Scientist: The target is a toxin from Candidatus Shapirobacteria: MKFEPLNFQWDEGNQNKNWQKHQVSKTESEEIFFDNYKIVINDFLHSDKEKRWILFGKTKQKRILYTVFTIRKKIIRIISARDANKKEKKLYEKKARNSKIQK

The starting nanobody, numbered sequentially, is: QVQLQESGGGLVQAGGSLRLSCTTSGRTDDPYILSWFRQAPGEEREFVGAIDTLYGRTDYADSVKGRFTISRDNAKNTFYLQMNSLKTEDTAVYYCAARLMTTRVGEEPPRYWGQGTQVTVSS

Predicted complex (target, then binder):
Amino acid sequence: MKFEPLNFQWDEGNQNKNWQKHQVSKTESEEIFFDNYKIVINDFLHSDKEKRWILFGKTKQKRILYTVFTIRKKIIRIISARDANKKEKKLYEKKARNSKIQK
Amino acid sequence: QVQLQESGGGLVQAGGSLRLSCTTSGRTDDPYILSWFRQAPGEEREFVGAIDTLYGRTDYADSVKGRFTISRDNAKNTFYLQMNSLKTEDTAVYYCAARLMTTRVGEEPPRYWGQGTQVTVSS
Repeated sequence: MKFEPLNFQWDEGNQNKNWQKHQVSKTESEEIFFDNYKIVINDFLHSDKEKRWILFGKTKQKRILYTVFTIRKKIIRIISARDANKKEKKLYEKKARNSKIQK
Repeated sequence: QVQLQESGGGLVQAGGSLRLSCTTSGRTDDPYILSWFRQAPGEEREFVGAIDTLYGRTDYADSVKGRFTISRDNAKNTFYLQMNSLKTEDTAVYYCAARLMTTRVGEEPPRYWGQGTQVTVSS
């Protein structure tokens, strides 16, 4: 029997910096991983190096975030989180609209 | 749907240079990973390099790092493979390809492919 809960790693290296730089709380940066309309994209096509991922997602307060994260042994380490810029918001909104209005 | 067309292949002497072009057309408003692959006779197709259309980040196979460079010209809907210091081992059919950045990494091959262009490097 196997259990794979979604877990986040927080330490001195990452726990406060997104609040200090971008006013994004730990709670907000975790919320977007549970957004049904989140977008996950890769950094590069092919690599043996530790990969970074980009997530665009909406918080419970309707804030659209850009988040960079890594995964090690099924644990998520959030590297940075900030408000999405205009281009990133448009990408998110287009995908969310298309998912709700299936044609 | 994205359509891709390579050009610029040909015969070149070892140590020389060649620039391949890939023109994209169709729906290009979504973010893509634009890639070059190559295939020598009797071998499997291999990754050469890629560029993303959202942030312009690049990645290359170890065998071509420092010799090959990918760039884009958004105004012409074209991306390029600049090949320098060519070796006979670089002889292959070169393909450009595209995949949506929103697909999961490594689980799907590029969906859109060009027809290929021959590059022959003579000693």

All structures and binding effects here are computed, not measured, and may be mistaken.

The first mutant is I33->V + V105->I. Binder I33 in CDR1 rests on target L45, while V105 in CDR3 grazes target N42. Is this likely to hurt the interaction?

Colleague: No, it is predicted to help, and becomes the baseline. V33 keeps the L45 contact, and I105 meets target V40 and F69. The pose shifts: binder R99 and M101 gain hydrogen bonds to the target backbone at F44 and N42, while binder D30 loses its salt bridge to target K94. The new seating may explain the gain, but neither replacement is isolated.

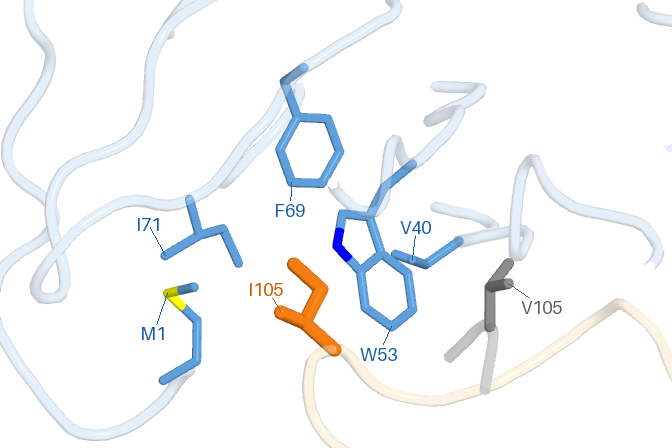
V105->I near target V40, F69 and I71, with the old binder overlaid on the new pose, the old side chain gray, the new orange and target residues blue. Each close-up shows one of several predicted models, with close polar atoms joined by dashes; a bond that most other predictions lack is treated as absent in the text.

Scientist: Binder D59 in CDR2 lies against target L45, and T102 in CDR3 skims target I39, V40 and I41. Is D59->M + T102->Y an upgrade?

Colleague: No, more of a predicted sidegrade, so the baseline stays. M59 covers target F44 and L45, and Y102 reaches target I39, L91 and K95. Losses elsewhere, including binder R99's hydrogen bond, may offset the added packing.

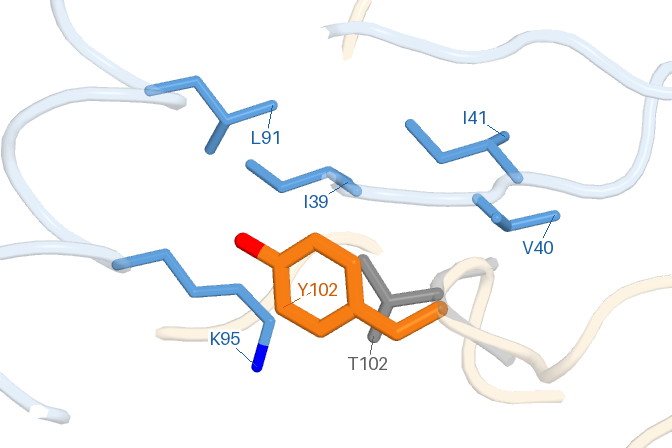
T102->Y beside target I39, L91 and K95.

Scientist: Binder Y55 in CDR2 hydrogen-bonds to target E88, and R99 in CDR3 to the backbone of target F44. How would Y55->M + R99->W change the interaction?

Colleague: It is expected to weaken it, so both are dropped. The pose moves, leaving M55 and W99 only brushing target N85 and N42, respectively. Losing both hydrogen bonds and their accompanying packing is a plausible cause.

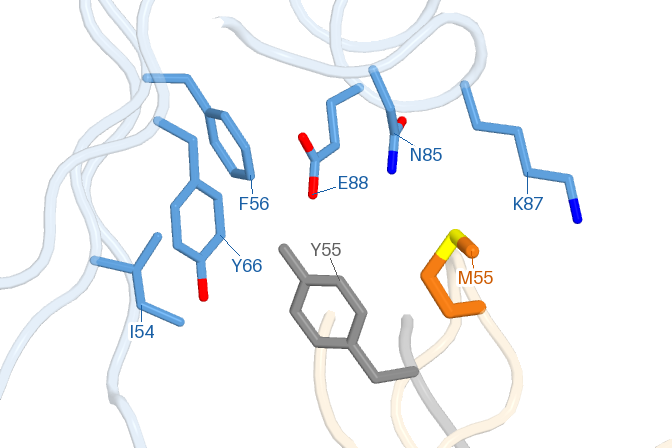
Y55->M with target F56, Y66, N85 and E88.

Scientist: What is the expected outcome, relative to the baseline, of Y55->W alone, replacing that same partner of target E88?

Colleague: Likely improved, and it is carried forward. W55 still hydrogen-bonds to E88 and also nestles against target I41, I54, F56 and Y66. The larger indole ring apparently fills a hydrophobic patch while still offering a hydrogen-bond donor.

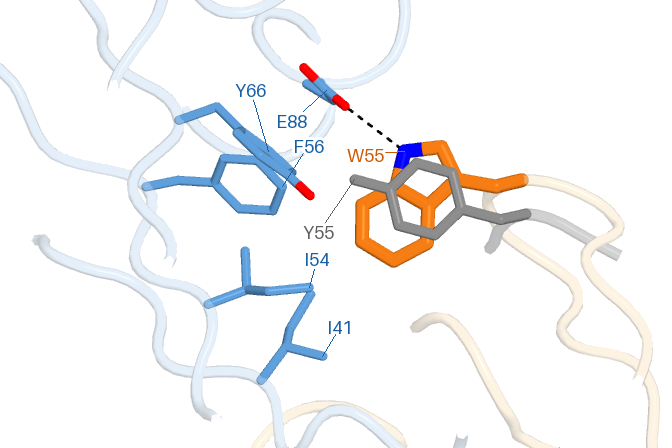
Y55->W among target I41, I54, F56, Y66 and E88.

Scientist: Binder R57 in CDR2 grazes target F44 and L45. T103 in CDR3 pairs its backbone with target V40 and leans on V40 and W53. Would you expect R57->S + T103->S to help engagement?

Colleague: No, it is predicted to hinder it greatly, and is discarded. S57 has no stable contact, S103 loses the backbone bond, and binder I105 leaves target V40 and F69. Threonine's branching may help hold CDR3 along the target strand, though losing arginine could also matter.

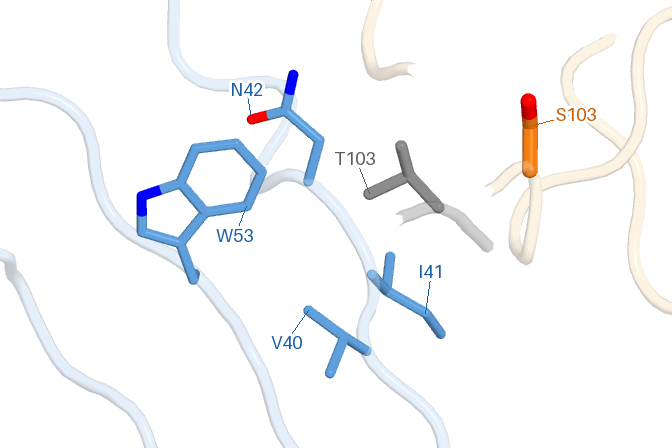
T103->S near target V40, I41, N42 and W53.

Scientist: Binder V33 now lacks a steady partner, and T58 in CDR2 just reaches target L45. Is V33->Y + T58->F likely to hurt?

Colleague: No, predicted binding stays about the same, and neither is kept. Y33 hydrogen-bonds to the backbone of target N42 and contacts target F44 and L45, while F58 finds no lasting partner. The contacts don't explain why nothing is gained.

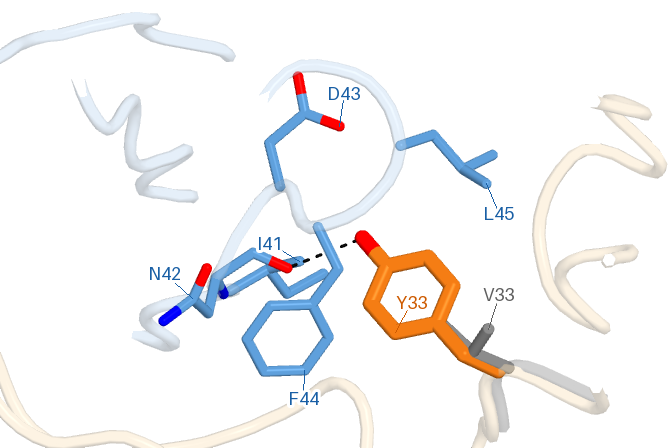
V33->Y beside target N42, F44 and L45.

Scientist: Binder L54 in CDR2 sits against target F56, K87 and L91, with a backbone hydrogen bond to K87. Binder I105 touches target V40, F69 and I71. Is L54->I + I105->F an upgrade?

Colleague: No, a predicted downgrade, so the baseline holds. Binder I54 loses that bond and only skims target I41, K87 and L91. F105 has no settled contact, and binder T103 loses its packing. Isoleucine's branch near the backbone may fit poorly at 54, but the two effects cannot be separated.

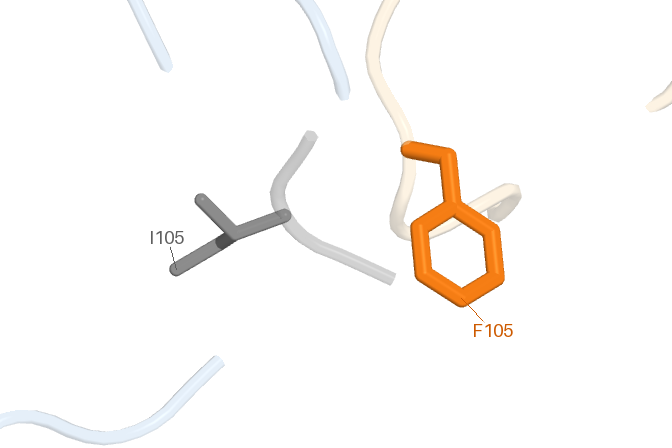
I105->F, with the old binder overlaid on the new pose and no target residue close enough to draw.

Scientist: Binder D59 rests on target L45, and E107 in CDR3 brushes target W53. How would D59->E + E107->D change the interaction?

Colleague: It isn't expected to change it, and neither is adopted. E59 adds packing and a hydrogen bond to the backbone of target H46, and D107 forms a salt bridge with target K2. These polar contacts may merely repay the cost of shedding water.

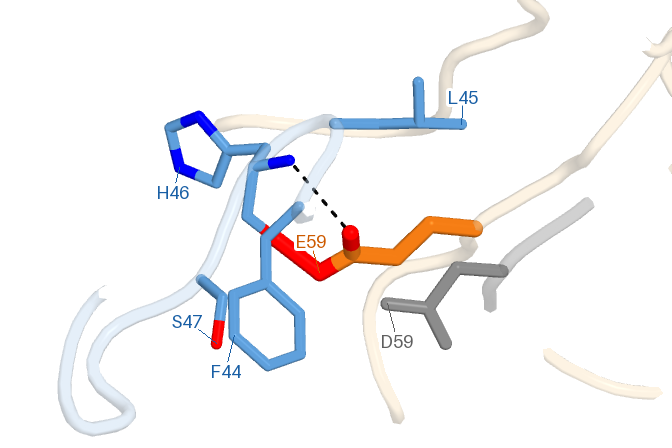
D59->E alongside target F44, L45, H46 and S47.

Scientist: Binder T103 has its backbone bond to target V40 and lies against V40 and W53. What outcome is expected for T103->V?

Colleague: Likely comparable to the baseline, which stays. V103 preserves those contacts and adds target I41 and N42. Valine shares threonine's branched shape, suggesting that the hydroxyl is dispensable.

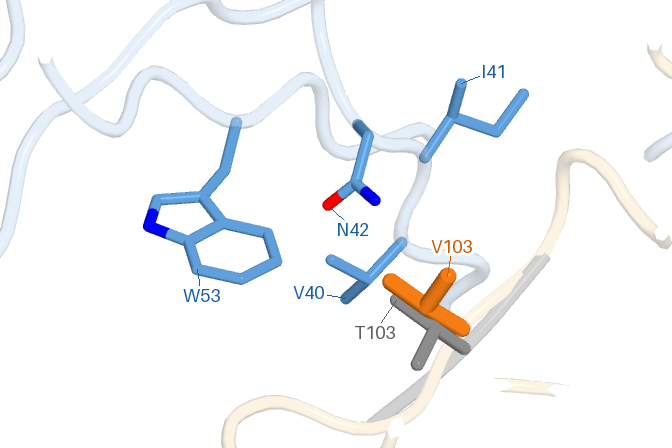
T103->V with target V40, I41, N42 and W53.

Scientist: Binder Y32 in CDR1 has no consistent target contact. Would you expect Y32->L + T103->V, repeating the replacement beside target V40, to help?

Colleague: No, modelled engagement seems unaffected, so neither is retained. V103 behaves as before, L32 also lacks a partner, and binder I105 picks up target W53. Position 32 probably contributes little.

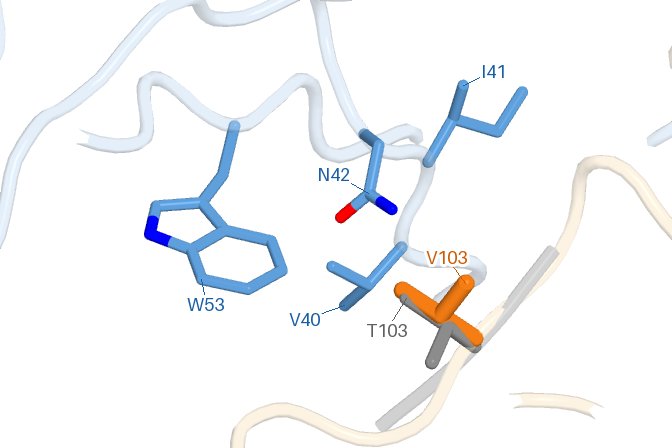
T103->V in the double mutant, near target V40, I41, N42 and W53.

Scientist: Binder I105 lies against target V40, F69 and I71. Is I105->G likely to hurt?

Colleague: No, the computed interaction is about the same, and the baseline keeps isoleucine. G105 gives up those contacts, and binder T103 loses its packing against V40. This hydrophobic contact seems to matter less than it looks, for reasons the structure leaves unclear.

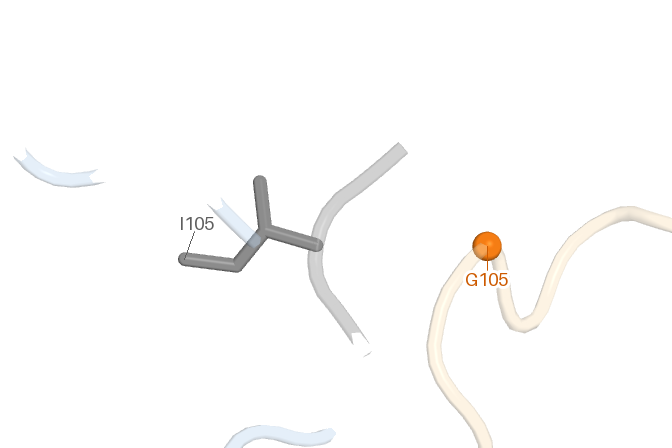
I105->G, with the old binder superimposed on the new pose and no target residue near enough to show.

Scientist: Binder L54 contacts target F56, K87 and L91, and binder T102 now rests on target I39. Is L54->F + T102->I an upgrade?

Colleague: Yes, a predicted upgrade, and the new baseline. F54 keeps leucine's contacts, including the backbone bond, and adds target E88. I102 spans target I39 and K95. Extra nonpolar surface probably improves the fit, though either replacement could be responsible.

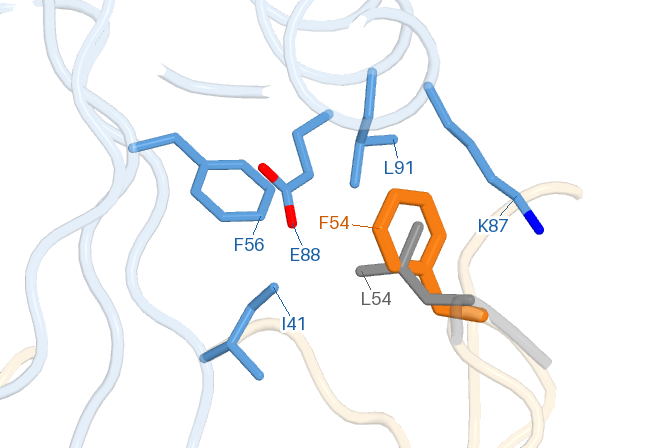
L54->F among target F56, K87, E88 and L91.

Scientist: Binder F54 covers target F56, K87, E88 and L91, while R104 in CDR3 skims target V40 and W53. How would F54->L + R104->P change the interaction?

Colleague: The prediction is weaker binding, so both are set aside. L54 loses the E88 contact, P104 only grazes W53, and binder T103 loses packing against V40. The missing ring, proline's constraint on the loop, or both may be to blame.

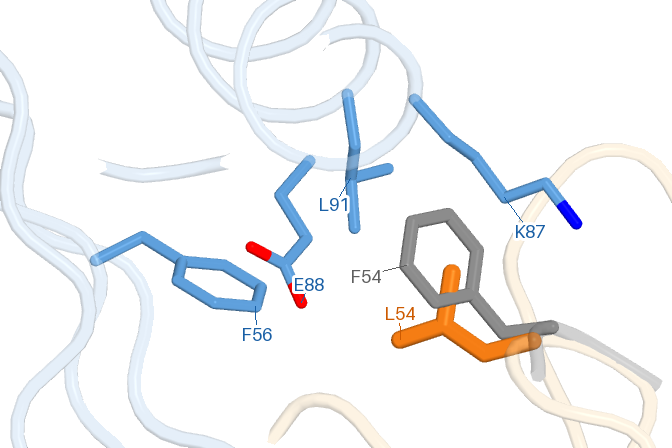
F54->L beside target F56, K87, E88 and L91.

Scientist: Binder W55 sits against target I41, I54, F56 and Y66 and hydrogen-bonds to target E88. What is the expected outcome of W55->M?

Colleague: Likely severely impaired, so tryptophan stays. Of those partners, M55 keeps only target I54. Hydrophobicity alone seems insufficient, since methionine offers neither a broad ring nor a side-chain hydrogen-bond donor.

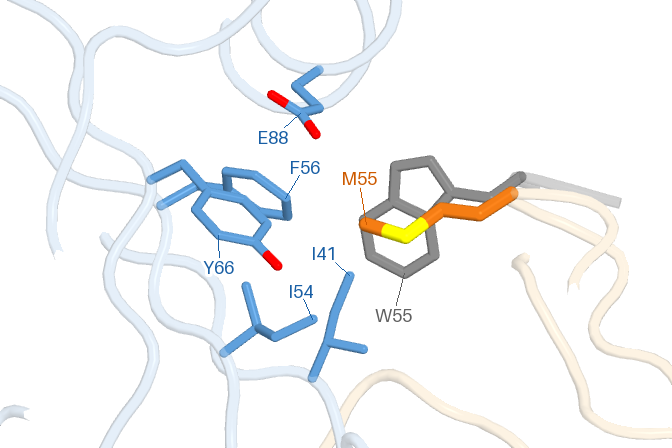
W55->M with target I41, I54, F56, Y66 and E88.

Scientist: Binder R99 leans on target F44. Would you expect R99->K to help engagement?

Colleague: No, predicted engagement seems unaffected, and arginine remains. K99 has no steady contact, while binder E108 gains a hydrogen bond to target N42. Either that compensates, or the F44 contact is worth little.

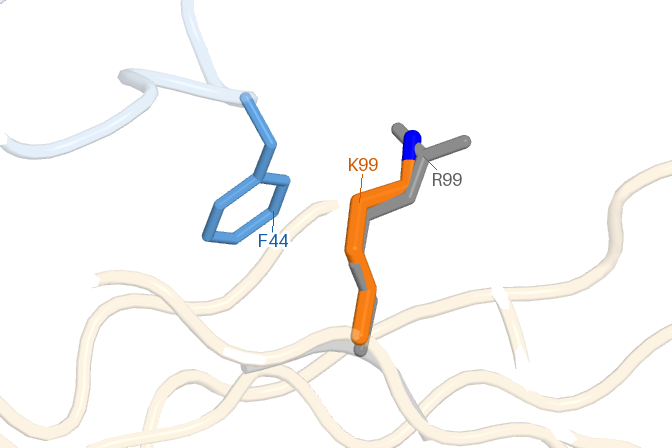
R99->K near target F44.

Scientist: Binder R57 now forms a salt bridge with target D43 and touches target L45. Binder E107 brushes target N42 and W53. Is R57->H + E107->H likely to hurt?

Colleague: No, the modelled interaction probably stays the same, and the baseline stands. H57 hydrogen-bonds to D43, perhaps standing in for the salt bridge, while H107 scarcely reaches W53.

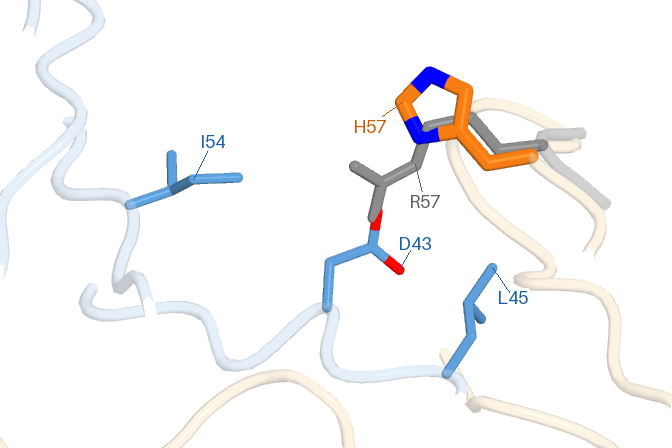
R57->H beside target D43, L45 and I54.

Scientist: Which design is best overall?

Colleague: The one carrying I33->V + L54->F + Y55->W + T102->I + V105->I. It is predicted to bind far better than the start, with a confidently modelled interface. Its sequence is: QVQLQESGGGLVQAGGSLRLSCTTSGRTDDPYVLSWFRQAPGEEREFVGAIDTFWGRTDYADSVKGRFTISRDNAKNTFYLQMNSLKTEDTAVYYCAARLMITRIGEEPPRYWGQGTQVTVSS

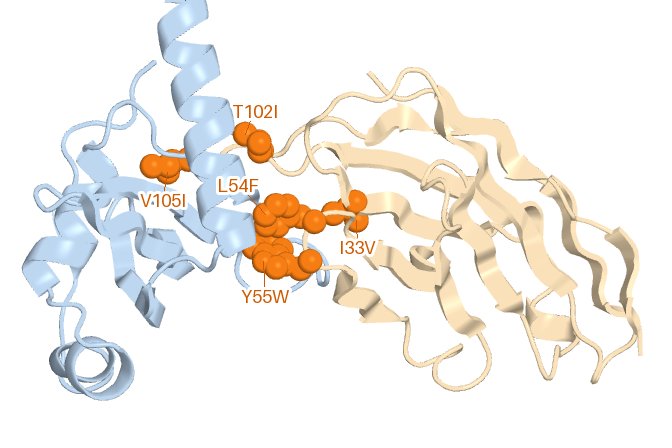
The final complex, with the target pale blue, the binder pale orange and side chains that differ from the start as orange spheres.

Scientist: What does this target want from a binder?

Colleague: The predictions most clearly favor tryptophan at binder position 55, covering target I41, I54, F56 and Y66 while hydrogen-bonding to target E88. They also favor binder F54 and I102 as a pair, placing nonpolar surface between the target's strand residues I39 and F56 and its helical residues K87, L91 and K95.

In the favored pose, binder M101 and T103 pair their backbones with target N42 and V40, and either branched threonine or valine suits 103. Arginine or histidine at binder 57 can partner target D43. Binder 105 tolerates even glycine, and extra contacts from 33, 59 or 107 bring no evident gain in these combinations.

The predictions argue against methionine at 55, and against R57->S + T103->S, L54->I + I105->F and F54->L + R104->P, although the blame within each pair is unresolved.